# Mutating a minibinder against an Aha1-like domain

The site to be covered mixes nonpolar side chains with glycine-rich loops and several glutamates, so a binder must bury greasy surface while accommodating exposed backbone and negative charge. The target is an Activator of Hsp90 ATPase homologue 1/2-like C-terminal domain-containing protein from Actinomycetes.

Target sequence, possibly a single domain: MEFTYTTRIATTPAQLWAALTEPEFTRRYWFGVGMQSDWRVGSPVKWQNMPEEEFQDLGQVVLAADPPRLLSYSWHLLQPAHAQLFGWTDEEFAKYAKEPRTKVTFELEPDGDGKVRLTVTHDGFEPGSVMYRAISGQLEGSGGWPGLMNNLKALLETGTVLATVPSAAHTARGDE

Starting 64-residue minibinder: LSPEQQRVKNFVMPRVNRLLELTGRGNKLTDEEWAMFRSLANYLLPSKEAEEVFEAIVAEVRSQ

Predicted starting complex, target first:
């Protein structure tokens, strides 16, 4: 089972690649999240939740990297912070934490007129996956990839992130 | 605040507090930093509910 989201961004492939791979860029649209990697196939992708925190090895690895066109890495498993955010019981969290590891793939295609078409594909979900609902924007309390990619688009096109993101809100999550 | 709003506030507030500690400016964040936390609340909640949470966060920070 997979989730796919496509957007067109007024940027260059090189700028978009930097925004996906450099912690200084990701922190601006990804709410302080950084990722650290040399972006070579097989290398770890370390996760930082806040600029002052250590980069954590959550078992993520680079699966493909063909800059500036293709980036893929494995995803983290559900973490205790998700249980707090979504109000899960310890029993629910223990069940959800057993969901298999997924992966994300970014495809960057020049699309004419100074734009790049960015396709995000997130796959590896079992039927009924809570992680799928979270990243697709179907889980209450998550904007998913649509909300995150709208923030990225706003940053690259205007120099600022969206203060309010109606398409990232619950009512906008299914309305591409 | 509703239970969902309170869970979101409890998720966001530690992140605000960490940046306040880092900035060295007491209880002040830049407009860009505030915009990031406002955007996070709106990412996690519908706009009306998110704005209530964001205002509650701002009020708590200013009372420090």
């Amino acid at each position: 089972m997979e989730f796919t989201y496509t957007t067109r961004i007024a940027t260059t492939p090189a700028q978009l690649w930097a925004a996906l791979t450099e912690p200084e860029f990701t922190r601006r649209y990804w709410f302080g999240v950084g990722m650290q990697s040399d972006w070579r196939v097989g290398s770890p992708v370390k996760w930082q939740n806040m600029p002052e925190e250590e980069f954590q090895d959550l078992g993520q690895v680079v699966l493909a990297a063909d800059p500036p066109r293709l980036l893929s890495y494995s995803w983290h498993l559900l973490q205790p912070a998700h249980a707090q955010l979504f109000g899960w019981t310890d029993e629910e969290f223990a069940k959800y934490a057993k969901e298999p590891r997924t992966k994300v793939t970014f495809e960057l295609e020049p699309d004419g007129d100074g734009k790049v078409r960015l396709t995000v594909t997130h796959d590896g979900f079992e039927p009924g996956s809570v992680m799928y609902r979270a990243i697709s924007g179907q889980l209450e309390g998550s904007g998913g990839w649509p909300g995150l990619m709208n923030n990225l688009k706003a940053l690259l096109e205007t120099g600022t992130v969206l203060a309010t993101v109606p398409s990232a809100a619950h009512t906008a999550r299914g309305d591409e | 605040l509703s239970p969902e709003q309170q869970r979101v506030k409890n998720f966001v507030m530690p992140r605000v507090n960490r940046l306040l500690e880092l900035t060295g400016r007491g209880n002040k964040l830049t407009d860009e930093e505030w915009a990031m936390f406002r955007s996070l609340a709106n990412y996690l909640l519908p706009s009306k509910e998110a704005e209530e949470v964001f205002e509650a966060i701002v009020a708590e920070v200013r009372s420090q």

All structures here are computed, and every statement about binding is a prediction from a modelled interface, not a measurement.

Initially, binder helix 1 lies against target Met50, Glu53 and Leu85 to Gly87, while helix 2 covers target Phe31 and the region from Gly143 to Leu148. Each step mutates the best design so far, called the reference, and is compared with it. Residues belong to the binder unless assigned to the target.

## Step 1: Leu45Glu

Leu45, in a loop, has no stable target contact. With glutamate, predicted affinity rises, and the variant becomes the reference. Glu45 has no partner either, but Arg7 gains a salt bridge to target Glu140, so the effect may be indirect.

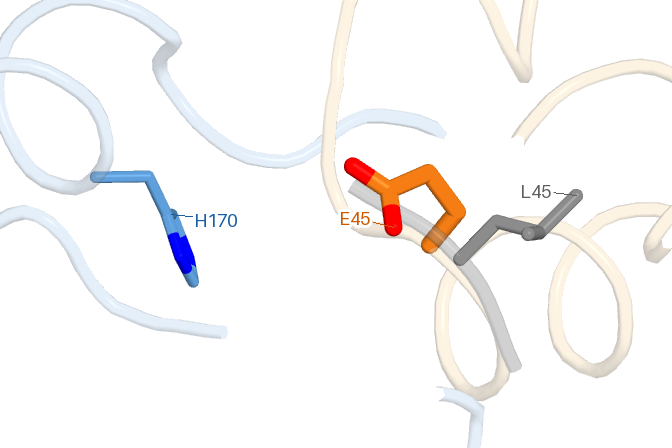
Leu45Glu near target His170, with the old side chain gray, the new one orange and target residues blue. Each close-up shows one of several predicted models, with close polar atoms joined by dashes; only those that persist from model to model count as bonds in the text.

## Step 2: Arg38Gln + Ser39Thr + Glu51Asn

On helix 2, Arg38 rests on target Ala163, while Ser39 hydrogen-bonds to target Asn151 and touches Val161. Glu51, on helix 3, grazes target Thr164. The result is a predicted loss, and the reference stands. Gln38 and Asn51 make no lasting contact, and Thr39 meets target Phe31 and Val161 without the hydrogen bond. Any of the three could be responsible.

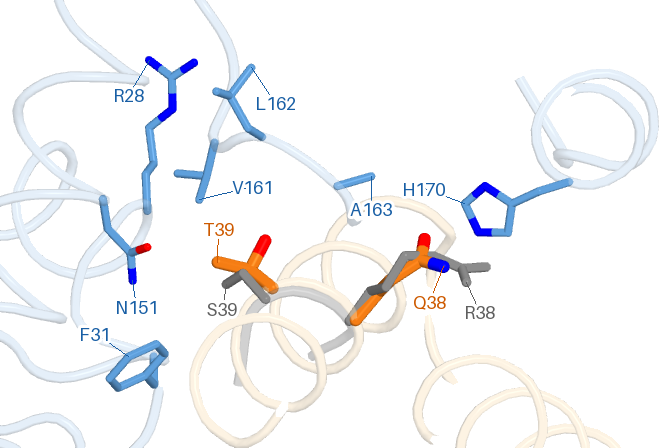
Ser39Thr and Arg38Gln with target Phe31, Asn151, Val161 and Ala163.

## Step 3: Ser39Asn + Asn42His

Ser39 contacts target Asn151 and Val161, and Asn42, a helical turn away, touches target Val165. Predicted affinity falls, so the pair is dropped. Asn39 keeps the hydrogen bond and reaches target Phe31, but His42 has no steady partner. The binder shifts and loses salt bridges to target Glu140 and Arg28, which may contribute.

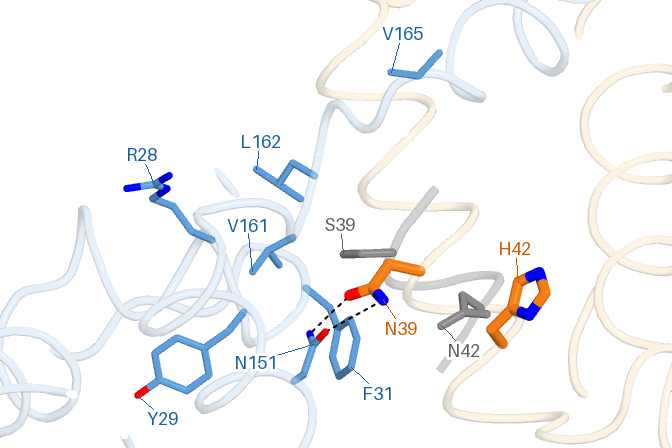
Ser39Asn + Asn42His with target Phe31, Asn151, Val161 and Val165.

## Step 4: Arg15Tyr + Asn42Met

Arg15, on helix 1, lies against target Met50, and Asn42 against target Val165. Predicted affinity decreases sharply, and neither mutation is kept. The variant cannot be placed reliably on the target. A rigid ring may fit poorly where flexible arginine lay, but the two effects are not separated.

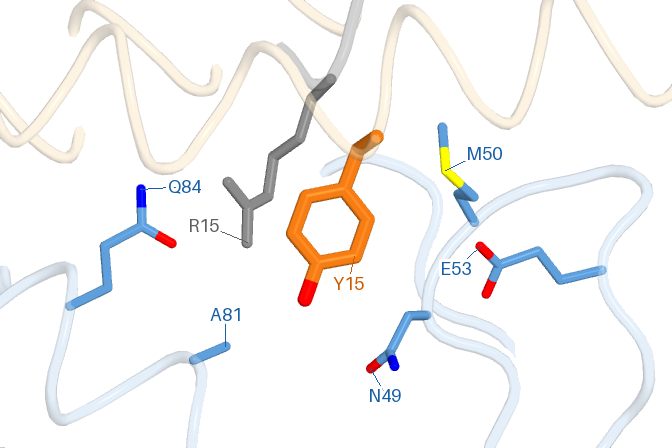
Arg15Tyr with target Asn49, Met50 and Glu53.

## Step 5: Arg7Asn

Arg7, on helix 1, forms a salt bridge with target Glu140. This single mutation brings a large predicted loss and is discarded. Asn7 holds no target contact, and Arg18 leaves target Met50. Asparagine probably lacks both the reach and the charge that serve this position.

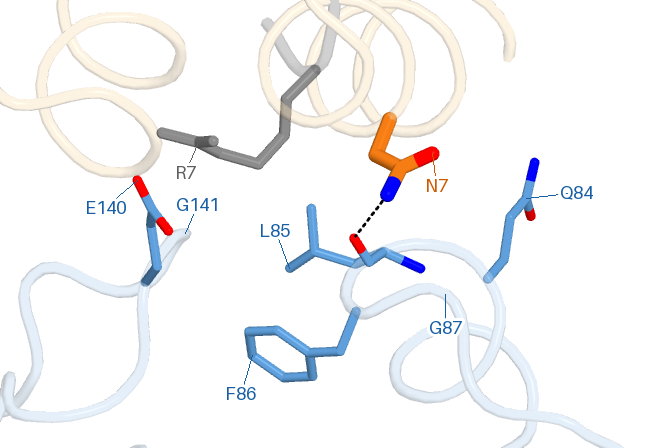
Arg7Asn with target Gln84 to Gly87 and Glu140.

## Step 6: Ser39Asn + Asn42Ser

Ser39 again starts beside target Asn151 and Val161, and Asn42 beside target Val165. Predicted affinity is essentially unchanged, and the reference stays. Asn39 adds contact with target Phe31 and a hydrogen bond to the target's Leu162 backbone, while Ser42 bonds to its Val165 backbone. Contacts lost with target Met50, Arg28 and Ala163 may offset these additions.

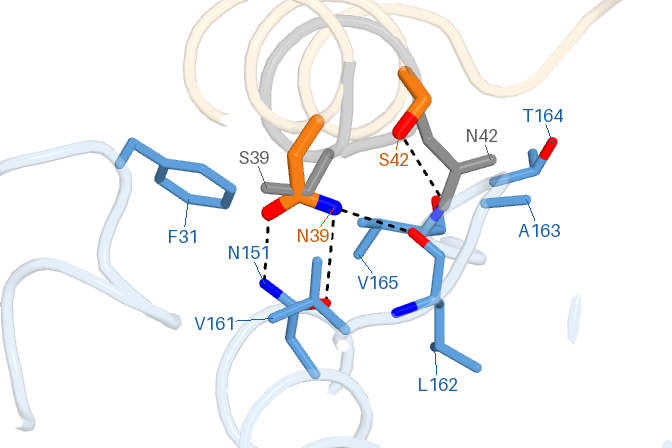
Ser39Asn + Asn42Ser with target Phe31, Asn151, Leu162 and Val165.

## Step 7: Pro14Val + Ser39Asn

Pro14, within helix 1, has no steady target partner, whereas Ser39 contacts target Asn151 and Val161. The pair gives a predicted gain and is carried forward. Asn39 keeps both contacts and adds target Phe31. The binder shifts, moving Arg7 from target Glu140 to target Gln84, Leu85 and Phe86. Val14 makes no stable contact, but replacing proline restores a backbone NH and may regularize the helix. Neither mutation is tested alone.

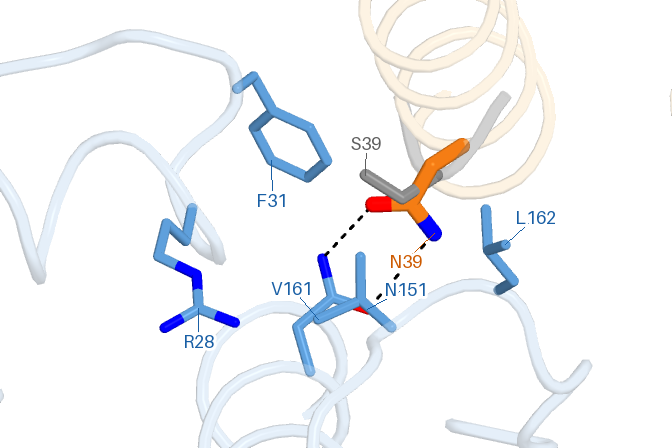
Ser39Asn with target Phe31, Asn151 and Val161.

## Step 8: Glu4Arg + Asn42His

Glu4, early in helix 1, sits near the like charge of target Glu140, and Asn42 now lacks a steady contact. Predicted affinity increases, and both mutations enter the reference. Arg4 forms a salt bridge with target Glu140, while His42 remains unengaged. Turning repulsion into attraction is a plausible reason, although His42 may also contribute.

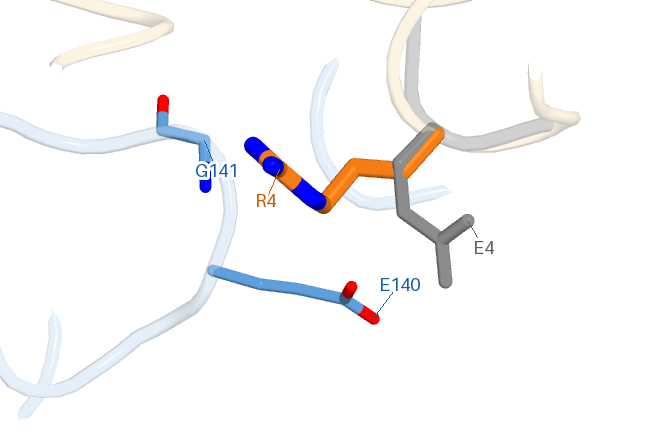
Glu4Arg with target Glu140 and Gly141.

## Step 9: Asn17Asp + Glu45Leu + Phe54Tyr

These positions, in helix 1, a loop and helix 3, have no persistent target contacts, and Glu45Leu restores the starting residue. Predicted affinity is higher, so all three are kept. The new side chains do not engage the target either. Arg4 gains a hydrogen bond to the backbone of target Glu140, but contacts otherwise leave the result unexplained.

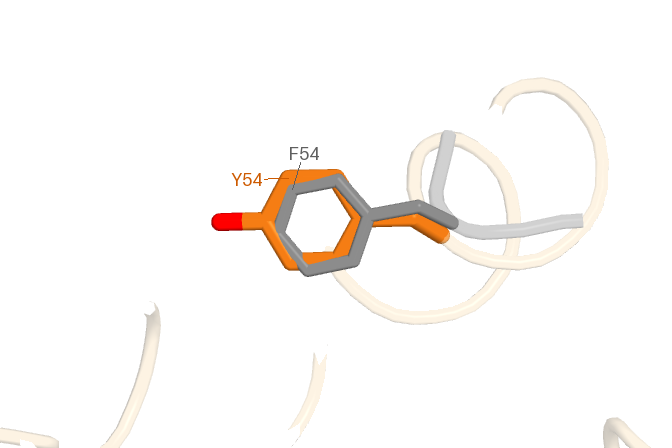
Phe54Tyr, with no target residue near enough to draw.

## Step 10: Thr23Tyr + Tyr43Asn

Thr23, on helix 1, brushes target Glu52. Tyr43, on helix 2, nestles among target Phe31, Gly143, Gly144, Gly147 and Leu148, hydrogen-bonding to the backbone at Gly143 and Gly144. Predicted affinity is far lower, and the reference holds. Tyr23 only skims target Pro51 and Glu52. Asn43 retains just target Phe31 and the main-chain bond to Gly143, suggesting that it leaves the ring's space unfilled.

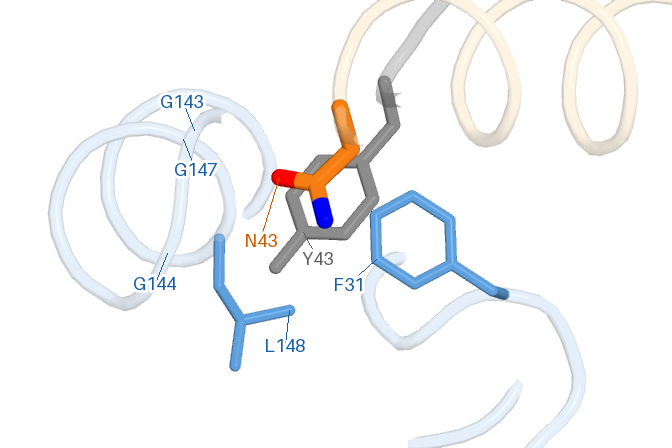
Tyr43Asn with target Phe31, Gly143, Gly144, Gly147 and Leu148.

## Step 11: Leu40Ile

Leu40, on helix 2, presses against target Phe31. Isoleucine is expected to reduce affinity and is not adopted. It touches the same ring, but Phe37 loses target Met50 as other contacts rearrange. Branching nearer the backbone may suit the helix or its packing less well.

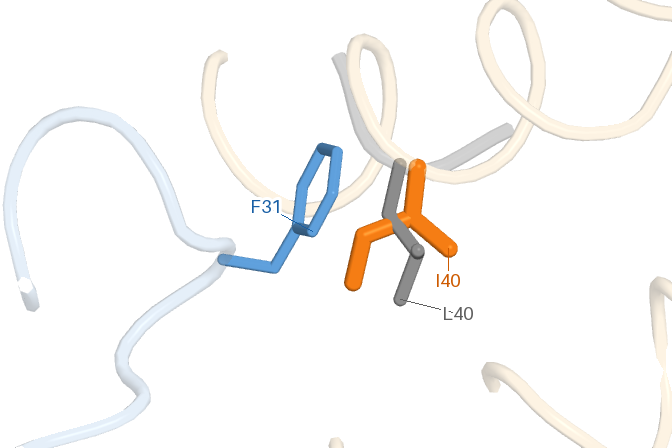
Leu40Ile with target Phe31.

## Step 12: Arg7Tyr + Tyr43Val

Arg7 now spans target Gln84 to Gly87 and pairs with target Glu140, while Tyr43 covers the glycine-rich patch by target Phe31. A large predicted loss follows, and the variant is set aside. No dependable binding arrangement emerges. Removing the charge at position 7 or the ring at position 43 could each account for this.

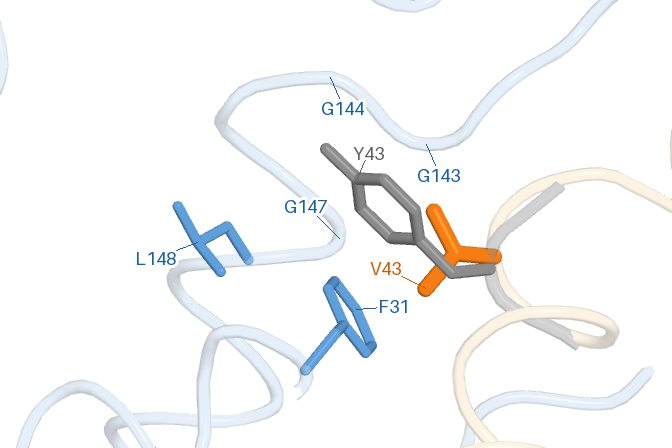
Tyr43Val, overlaid on the reference pose, with target Phe31, Gly143, Gly144, Gly147 and Leu148.

## Step 13: Phe11Asn + Leu19Phe + Tyr43Arg

On helix 1, Phe11 covers target Ala81 and Leu85, and Leu19 meets target Met50. Tyr43 occupies the glycine-rich patch. Predicted affinity falls steeply, leaving the reference in place. The modelled complex is too uncertain to assign contacts. Making two aromatic positions strongly polar probably sacrifices nonpolar burial, though no mutation is isolated.

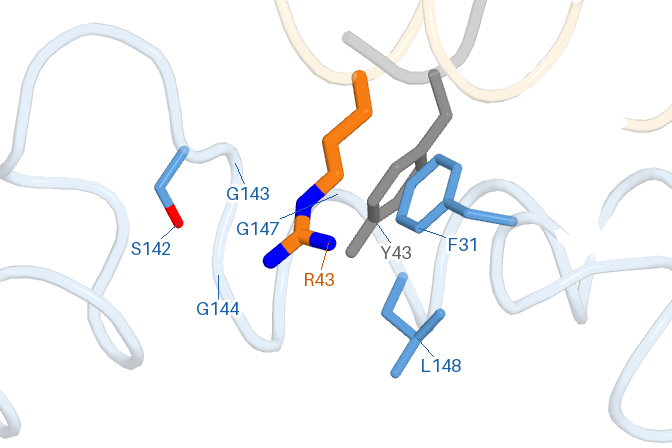
Tyr43Arg with target Phe31, Ser142 to Gly144, Gly147 and Leu148.

## Step 14: Leu19Met + Met36Gln

Leu19 touches target Met50, and Met36, on helix 2, leans on target Phe31. Predicted affinity is lower, and neither mutation is retained. Met19 preserves its contact, but Gln36 only grazes target Arg27, Phe31 and Gly32. A polar amide may cover the aromatic ring less well than methionine, although Met19 could share the cost.

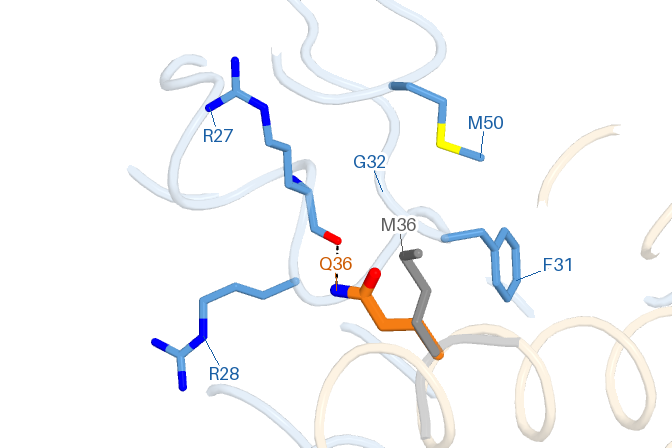
Met36Gln with target Arg27, Phe31 and Gly32.

## Step 15: Asn39Asp + Ala56Glu

Asn39 touches target Phe31 and hydrogen-bonds to target Asn151, while Ala56, on helix 3, has no regular partner. Predicted affinity stays about level, and the reference is unchanged. Asp39 keeps the ring contact without the hydrogen bond, and Glu56 engages nothing. That bond therefore seems dispensable, unless Glu56 compensates.

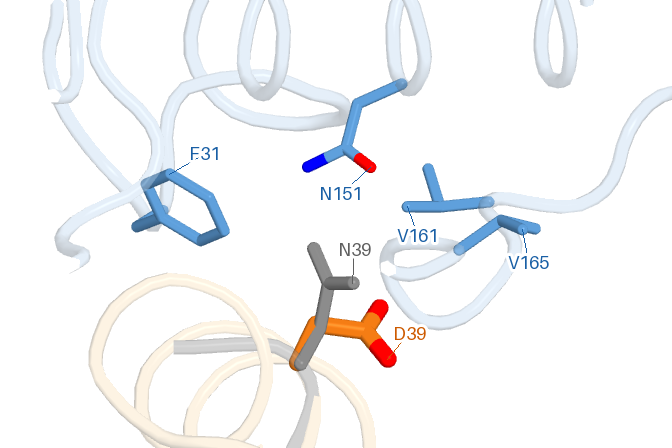
Asn39Asp with target Phe31, Asn151 and Val161.

## Step 16: Arg4Lys + Asn39Gln

Arg4 lies against target Glu140 and bonds to its backbone, and Asn39 contacts target Phe31 and Asn151. Predicted affinity decreases, so the pair is dropped. Lys4 still touches target Glu140, and Gln39 meets target Phe31 and Val161, but both hydrogen bonds disappear. Since charge and amide are conserved, geometry probably matters at one or both positions.

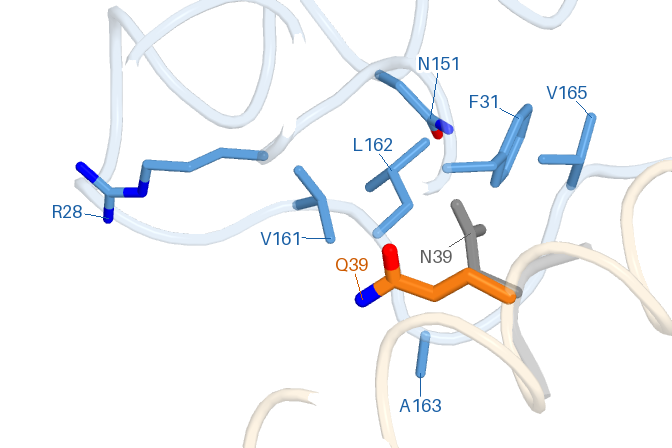
Asn39Gln with target Phe31, Asn151 and Val161.

## Step 17: Leu19Lys + Tyr43Leu

Leu19 rests on target Met50, and Tyr43 fills the glycine-rich patch. The pair is expected to reduce affinity greatly and is not kept. Lys19 adds a salt bridge to target Glu52, but Leu43 misses target Gly144 and Leu148, and Arg15 loses target Phe31, Asn49 and Met50. The new ion pair apparently cannot repay these losses.

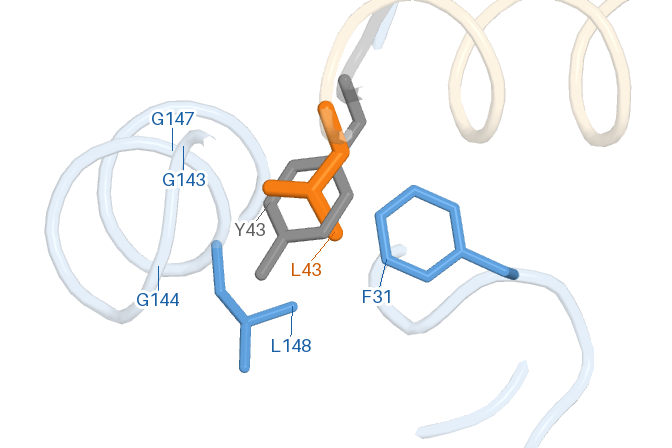
Tyr43Leu with target Phe31, Gly143, Gly144, Gly147 and Leu148.

## Glu4Arg + Pro14Val + Asn17Asp + Ser39Asn + Asn42His + Phe54Tyr

The best design is the reference from step 9, with predicted affinity far higher than at the start and a confidently modelled interface. Position 45 is leucine again.

Final sequence: LSPRQQRVKNFVMVRVDRLLELTGRGNKLTDEEWAMFRNLAHYLLPSKEAEEVYEAIVAEVRSQ

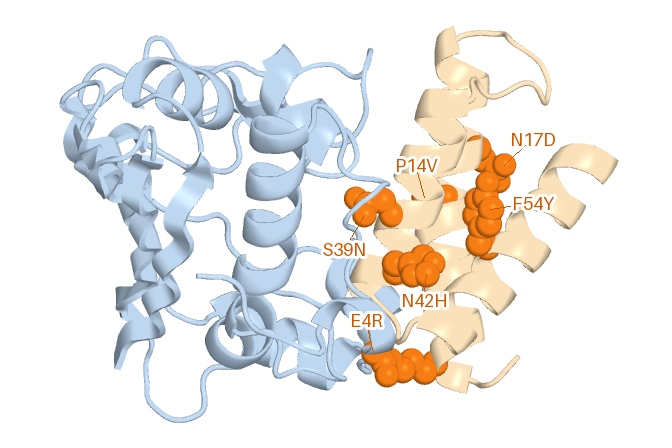
The final complex, with the target pale blue, the binder pale orange and side chains that differ from the start as orange spheres.

## What the target wants from a binder

The predictions favor arginine at binder positions 4 and 7, where it can reach target Glu140 and bond to exposed backbone. The evidence is clearest at position 7, where asparagine alone causes a large predicted loss. They also favor Tyr43 against the glycine-rich patch. Every variant lacking it has far lower predicted affinity, although each carries other mutations.

Around these anchors, the favored design uses nonpolar side chains: Met36 and Leu40 on target Phe31, Phe11 and Leu44 on target Leu85, and Leu19 and Phe37 on target Met50. Arg15 bonds to target backbone, and Arg18 pairs with target Glu53. Position 39 appears to accept asparagine or aspartate.

The predictions argue against isoleucine at position 40 and, less directly, against an acid at 4, proline at 14, tyrosine at 15 and polar replacements for the nonpolar contacts.